A binder for this fungal CHY-type domain-containing protein had to cover a chemically mixed site. Histidines, a tryptophan and a few aliphatic side chains lay among polar groups and charges of both signs, spread over loops and helices. The problem was to bury the nonpolar parts without stranding polar groups that would otherwise have had water as a partner. The structures and binding effects described here all came from prediction, and none was measured.

Target: MASQSRSISSPPSPKAQTQSSDPQPTIHGISLTPLTQCAHWHSPLDIIAVKHACCRKFYACISCHNALETDHKPRVWEKKNWEEKAVFCGKCKRIWSVREYVNGENEEDGTPRCGDCGAGWNPGCKKHWGLYFDLEGGL

Starting binder: NKKKRILKKLKIIYKKLKKLSKKVKKSNNLEELQQMYATAMIYDAQVHKLNSNEEDYQMAEDEFDKVYIFLEKIQRKLMEKIYEAKKAQ

Predicted complex (target, then binder):
């Protein structure tokens, strides 16, 4: 009976609420929006933040990182570390691994999308992947 | 006209970046490198000011990207050299 469904009555599982309030990484940047747009890039598709291999902090863009971090050697994610959860979707807050992001489905229109929420991400970010990820190493 | 103005300004910035890149390659002096980093960040702000909205970016997307990629490479090289220069002190 629907009463049994009602007995899941309390289970608004703390997980559902916890997932909407799951610990989120701190996103760094200048003039950030809730979607992780920043002072440098704020189109509707500029909604990802990337964790940098050199400091392990999420920044909204390269310019934000370079403005705020001057004291460490720049590094890229080596292929052996591409399972690191390093790509944050600003829309749904899911974090993707480097491998999942780089190998994600490319549509003919060139717009990559979040595998969870379907939000489009800026395809121009691919032009800067070599500043984040080691593209020349083997898979 | 707006496209032409943007392209002209990007070309000027690119020439300045080429000059800066040569200076970065030659210097290992911490104070000089820090000054050049500040200069690179000024150029970064100038390029983003031209990129004030998506329409302006799209008018000159290829030239914007060319400038951004070079600028980012210069900034990365400066960060590396500053780090090494600080370790040498």
């Amino acid at each position: 009976m629907a009463s049994q469904s009602r007995s899941i009555s309390s289970p608004p599982s703390p997980k559902a609420q916890t997932q909407s309030s799951d610990p989120q990484p701190t996103i760094h940047g200048i003039s950030l929006t809730p979607l992780t747009q920043c002072a440098h890039w704020h189109s509707p598709l500029d909604i990802i933040a990337v964790k940098h291999a050199c400091c392990r902090k999420f920044y909204a863009c390269i310019s934000c990182h370079n403005a705020l971090e001057t004291d460490h050697k720049p590094r890229v994610w080596e292929k052996k570390n591409w399972e690191e959860k390093a790509v944050f979707c600003g829309k749904c807050k899911r974090i993707w691994s480097v491998r999942e992001y780089v190998n994600g489905e490319n549509e003919e229109d060139g717009t990559p999308r979040c595998g969870d929420c379907g939000a489009g991400w800026n395809p121009g970010c691919k032009k800067h992947w070599g500043l984040y990820f080691d593209l020349e190493g083997g898979l | 006209n707006k496209k032409k103005r943007i392209l002209k300004k990007l070309k000027i910035i690119y020439k300045k970046l080429k000059k800066l890149s040569k200076k970065v390659k030659k210097s290992n002096n911490l104070e000089e490198l820090q000054q050049m980093y500040a200069t690179a960040m000024i150029y970064d702000a100038q390029v983003h000011k031209l990129n004030s909205n998506e329409e302006d970016y799209q008018m000159a997307e290829d030239e914007f990207d060319k400038v951004y990629i070079f600028l980012e490479k210069i900034q990365r090289k400066l960060m590396e050299k500053i780090y090494e220069a600080k370790k040498a002190q």

The binder faced the site with its second and third helices and the loop between them. Every edit was made in the binder, and each variant was compared with the parent, meaning the best design up to that point.

## Variant 1: R76A

R76A came out ahead in the prediction and became the parent. On helix 3, the arginine had lain against target P74 and L131 and hydrogen-bonded to the L131 backbone. Alanine kept only the P74 contact. That hydrogen bond may not have repaid the cost of confining a long, charged side chain between nonpolar residues.

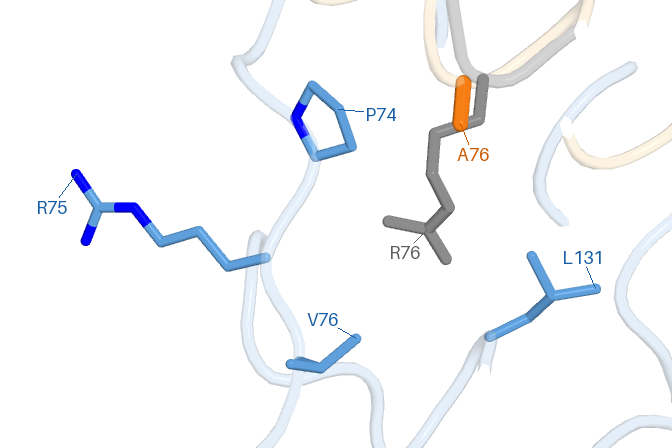
R76A near target P74 and L131, with the old side chain in gray, the new one in orange and target residues in blue. Dashes in these pictures mark polar contacts in a single prediction; some don't hold up in repeat predictions, and the text doesn't count them.

## Variant 2: S52A

The loop edit S52A made no real difference to predicted binding and was not kept. Serine and alanine both just grazed target H42, so the hydroxyl apparently contributed little.

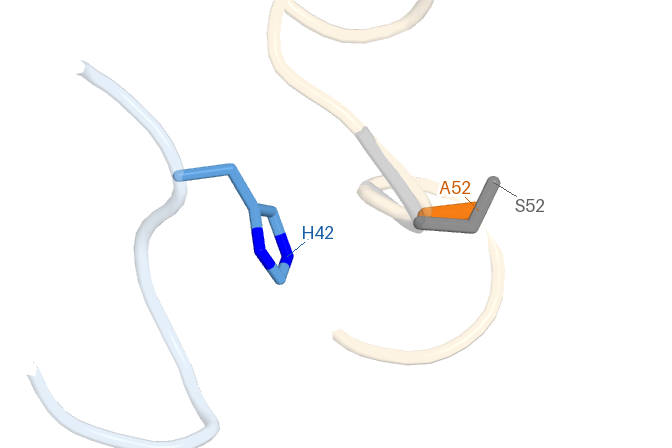
S52A beside target H42.

## Variant 3: N51R

N51R was a poorer predicted binder, so the parent stayed. In the loop, N51 had used its backbone to hydrogen-bond to target H42. Arginine instead bonded to the backbone of target H40 and rested against target W41. Elsewhere, binder H48 lost a hydrogen bond to target S63 and binder E80 lost contact with target P74, which may have outweighed the gains.

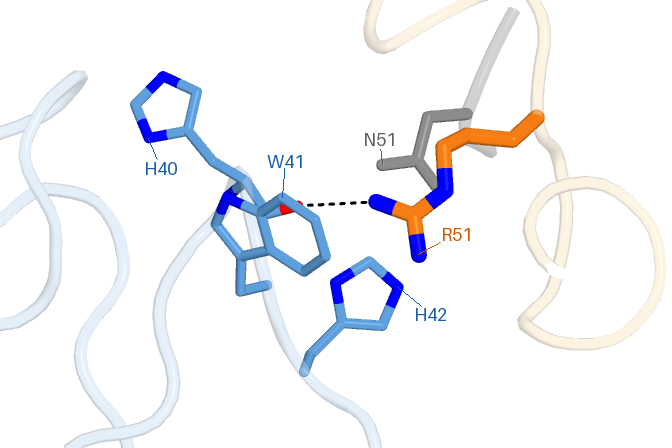
N51R with target H40, W41 and H42.

## Variant 4: N51S

Serine at the same position, N51S, was predicted to be harmful and was dropped. The backbone bond to target H42 disappeared with no lasting contact in its place, and binder E54 came away from target S43. Serine has the same backbone groups as asparagine, so the side chain probably influenced how the loop sat.

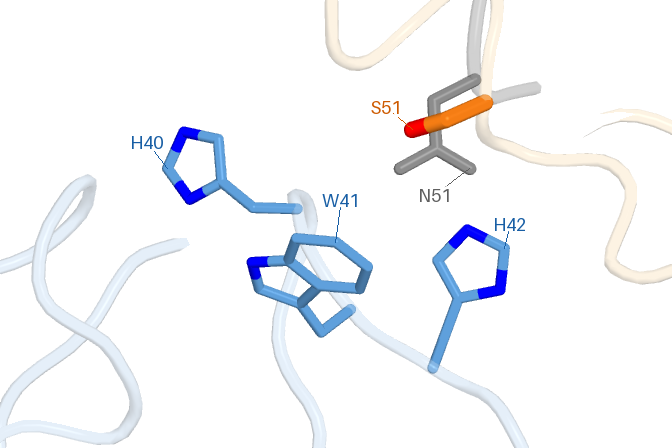
N51S with target H40, W41 and H42.

## Variant 5: D44Q

D44Q fell far behind in the prediction and was discarded. The aspartate on helix 2 had hydrogen-bonded to target S63, whereas the variant could not be placed reliably on the target. Glutamine can also form hydrogen bonds, but it is longer and neutral, so the reach or charge of aspartate may have mattered.

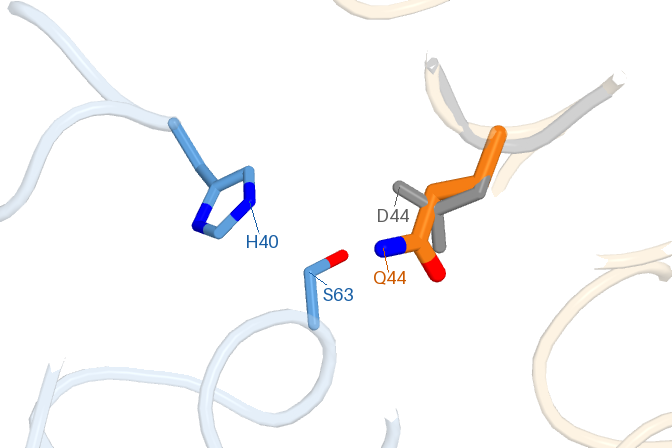
D44Q laid onto the parent's pose, near target H40 and S63.

## Variant 6: Y57L

With Y57L, the binder came out behind in the prediction, and tyrosine stayed. Its ring on helix 3 had rested against target W41, while leucine found no consistent partner, probably for lack of reach and flat surface. Binder Y37 gained contact with target N66, but binder N51, E54 and E80 lost their links to target H42, S43 and P74, respectively.

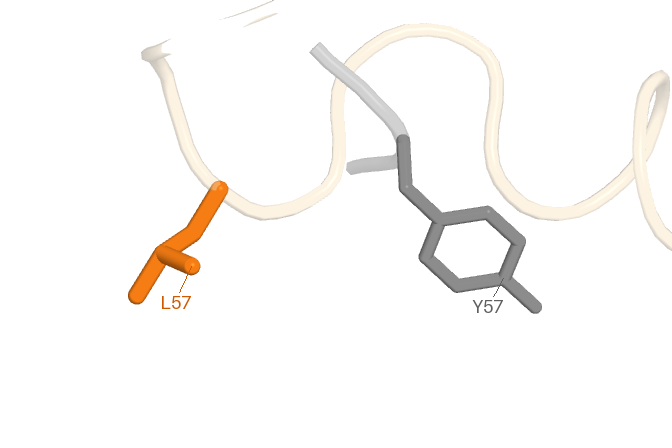
Y57L with the old binder laid onto the new pose and no target residue close enough to draw.

## Variant 7: D65H

D65H was predicted to be very harmful and went no further. D65, on helix 3, had lain against target K127 and formed a salt bridge with it. With histidine the binding arrangement was too uncertain to interpret. A bulkier, mostly neutral ring was presumably a poor substitute for a carboxylate beside lysine.

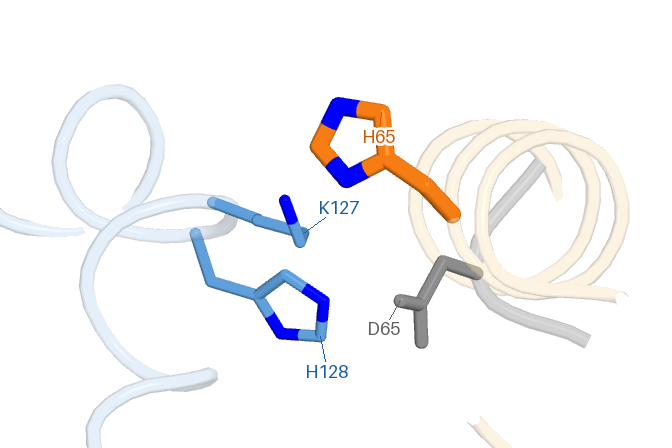
D65H near target K127 and H128.

## Variant 8: N51K

Back in the loop, N51K was predicted to be harmless but no improvement, so asparagine remained. Like arginine, lysine traded the bond to target H42 for one to the target H40 backbone and contact with target W41. The contacts at position 51 therefore did not explain why lysine fared better than arginine. One possible clue was that binder H48 and E80 kept their contacts this time, although binder Y83 lost target H72.

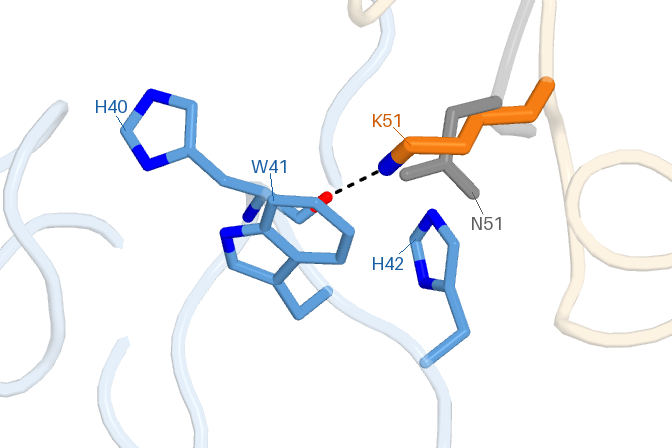
N51K with target H40, W41 and H42.

## Variant 9: E61Y

E61Y finished level with the parent in the prediction and was not adopted. A salt bridge from helix 3 to target K127 gave way to a glancing tyrosine contact. Binder D65 was still available to pair with that lysine, which may have made E61 expendable.

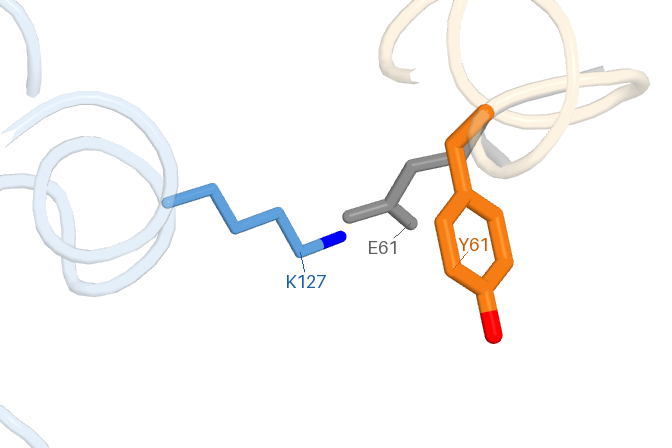
E61Y beside target K127.

## Variant 10: A76D

A76D made a much poorer predicted binder, and alanine stayed. Its methyl group had touched target P74, but the aspartate variant yielded no trustworthy complex. A short side chain would have held its charge close to that nonpolar surface, with little escape to water. Together with the arginine result, this suggested a preference for something small and uncharged.

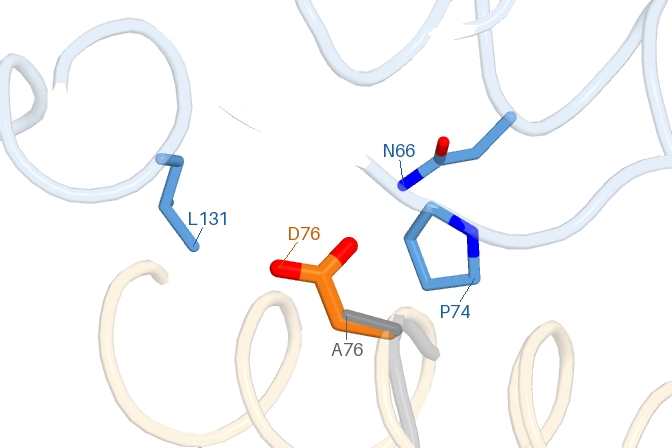
A76D laid onto the parent's pose, near target N66, P74 and L131.

## Variant 11: Y68R

The prediction put Y68R far behind the parent, which was retained. Tyrosine on helix 3 had lain against target W41. Arginine touched target H40, W41 and S63 and hydrogen-bonded to the serine, while binder M41 lost target N66 and binder E80 lost target P74. The new contacts apparently could not make up for putting a flexible, charged group in place of an aromatic ring.

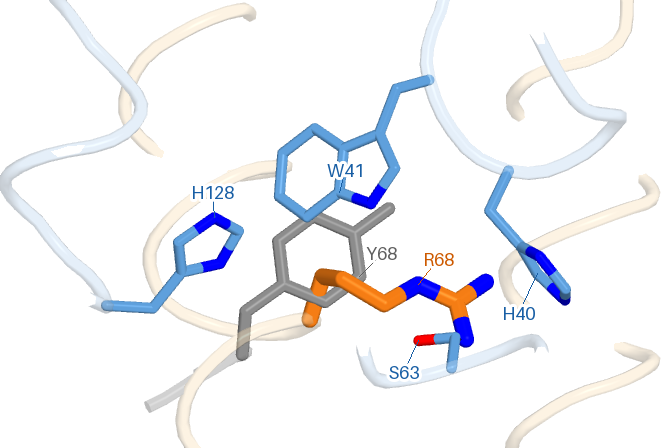
Y68R among target H40, W41, S63 and H128.

## Variant 12: E84P

E84P was predicted to be severely harmful and was rejected. The glutamate, late in helix 3, had formed a salt bridge with target K73, and with proline no dependable complex emerged. Proline removes the charge and also disrupts helical hydrogen bonding, so this variant could not show how much the salt bridge itself was worth.

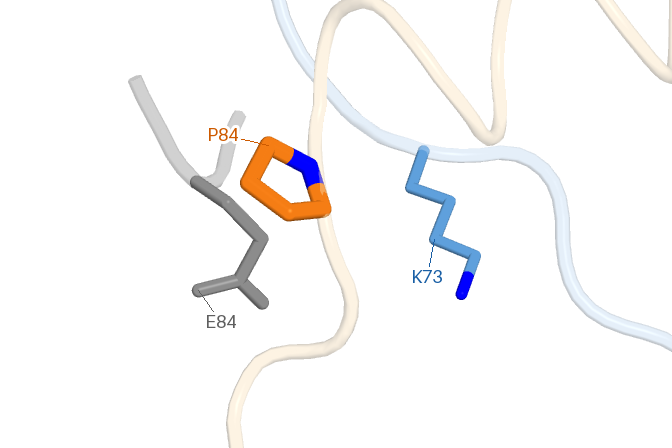
E84P beside target K73.

## Variant 13: D44L

Leucine at position 44, D44L, was a far poorer predicted binder and was set aside. As with glutamine, the placement on the target became uncertain. Leucine is close to aspartate in shape but cannot hydrogen-bond to target S63 through its side chain. Both results pointed toward a short, acidic hydrogen-bond acceptor here.

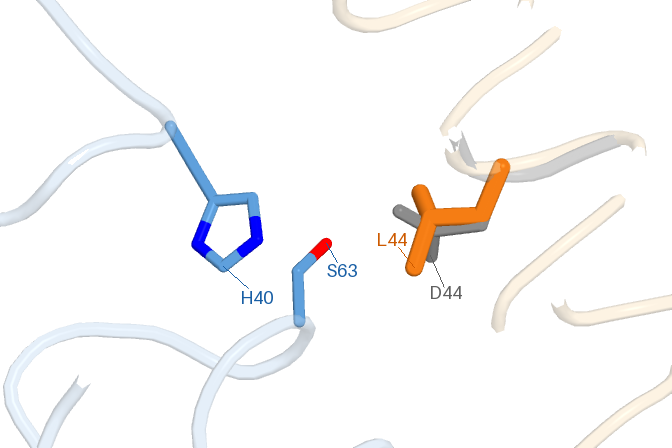
D44L laid onto the parent's pose, near target H40 and S63.

## Variant 14: M79Q

M79Q was predicted to be helpful and joined R76A in the parent. In the previous parent, this helix 3 methionine had only brushed target H65, N66, E69, H72 and P74. Glutamine hydrogen-bonded to target N66 and settled against P74, though binder Y83 lost target H72. An amide of similar length probably suited these mostly polar surroundings better.

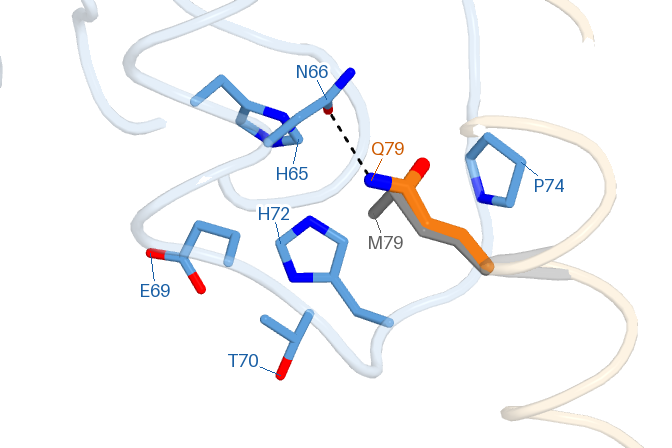
M79Q among target H65, N66, E69, T70, H72 and P74.

## Variant 15: E72V

E72V came out far ahead in the prediction and was carried forward. On helix 3, glutamate had touched target I62 and L131 and hydrogen-bonded to target H128. Valine gave up that bond and kept the nonpolar contacts, probably sparing the cost of burying a carboxylate between aliphatic side chains.

The wider interface shifted too. Binder N51 gained a hydrogen bond to the target H40 backbone, binder D62 a salt bridge to target K127, and binder F64 contact with target W41. Binder E54, D65 and Q79 lost their packing with target H42, K127 and P74, respectively.

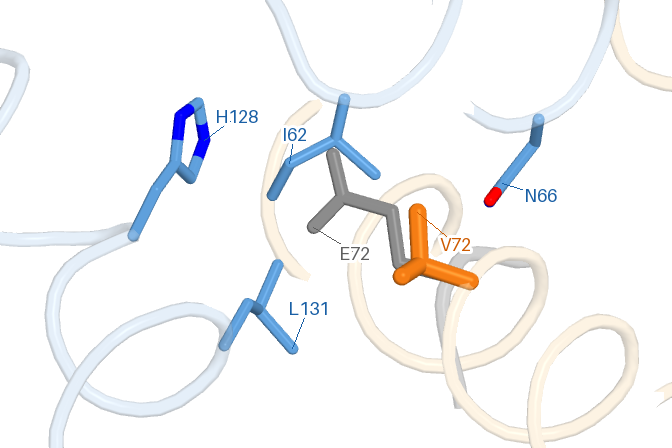
E72V with target I62, N66, H128 and L131.

## Variant 16: D62S

D62S left predicted binding about where it was, and the parent stood. Serine lost the new salt bridge from helix 3 to target K127 and made no stable contact of its own. With binder E61 and D65 also near that lysine, the charge was probably redundant.

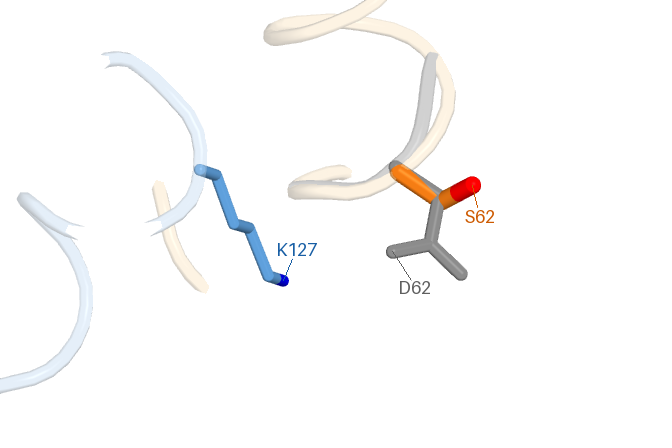
D62S near target K127.

## Variant 17: S52A

Tried on the updated parent, S52A was again predicted to be harmless, with no gain to carry forward. Either residue still only skimmed target H42, consistent with a loop position at the edge of the interface.

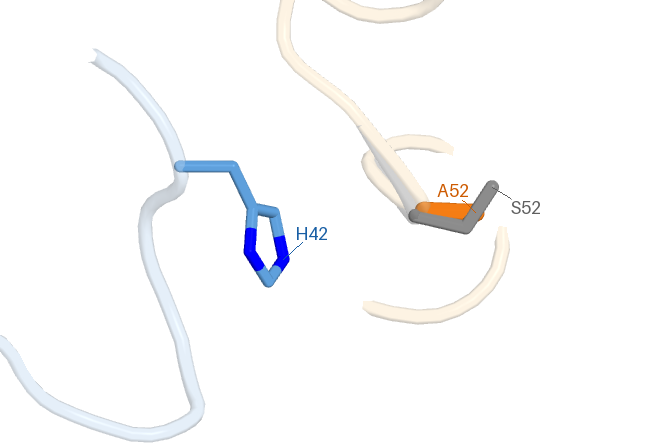
S52A in the updated parent, beside target H42.

## Variant 18: D62N

D62N was neither a better nor a poorer predicted binder, so aspartate stayed. The neutral amide reduced the salt bridge with target K127 to a faint contact. As with serine, this suggested that the charge was dispensable.

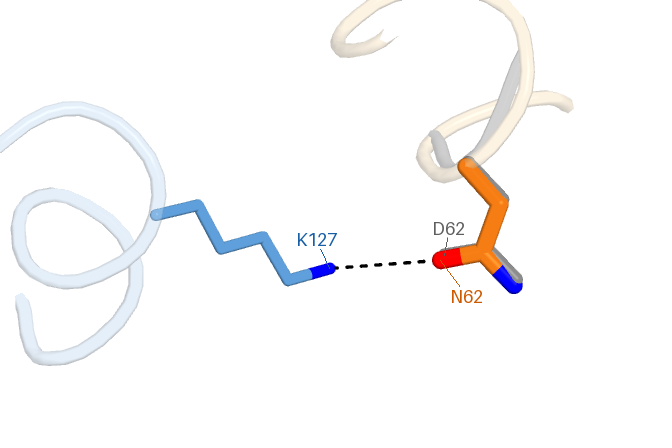
D62N near target K127.

## Variant 19: Y68L

Y68L came out behind in the prediction and was not kept. In this parent, tyrosine lay against target W41 and H128 and hydrogen-bonded to both the side chain and backbone of target S63. Leucine retained only W41. Binder E54 also lost its bond to the target S43 backbone, binder F64 lost target W41, and binder Y83 lost target H72. Since leucine offered nonpolar bulk and arginine had offered hydrogen bonding, tyrosine's advantage probably lay in combining a rigid ring with a hydroxyl.

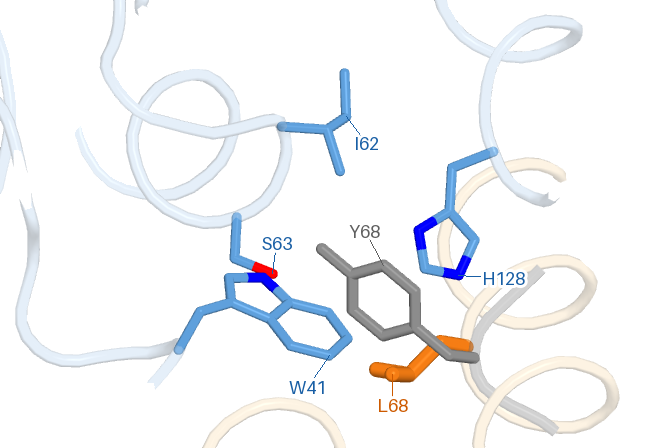
Y68L among target W41, I62, S63 and H128.

## What the predictions favored

The best design overall was R76A/M79Q/E72V, a far better predicted binder than the start, with a confidently modelled interface.

Final binder: NKKKRILKKLKIIYKKLKKLSKKVKKSNNLEELQQMYATAMIYDAQVHKLNSNEEDYQMAEDEFDKVYIFLVKIQAKLQEKIYEAKKAQ

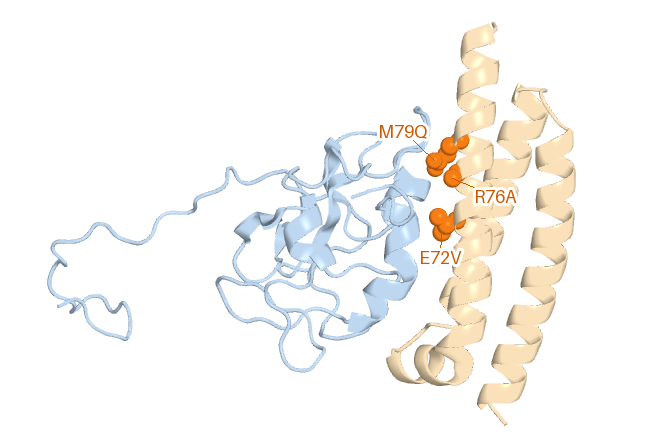
The final complex, with the target in pale blue, the binder in pale orange and the side chains that differ from the start as orange spheres.

Against target I62, L131 and P74, the predictions favored compact nonpolar side chains, namely valine at binder position 72 and alanine at 76, even at the price of hydrogen bonds. Around target W41 they favored aromatic rings at binder 57 and 68.

The polar positions called for a specific match: aspartate at binder 44 for target S63, aspartate at 65 for target K127, and glutamine at 79 for target N66. Binder 61 and 62 could each give up their charge, and 52 took serine or alanine. Position 51 accepted asparagine or lysine, but did worse with serine or arginine. Binder Y37, M41, H48, Q75, Y83 and K86 also contacted the target, but were never varied.

The predictions argued against charges on the nonpolar patch, replacing either tyrosine by target W41, disturbing binder D44 or D65, and proline in place of binder E84. They favored side chains suited to their immediate surroundings over those that simply added contacts.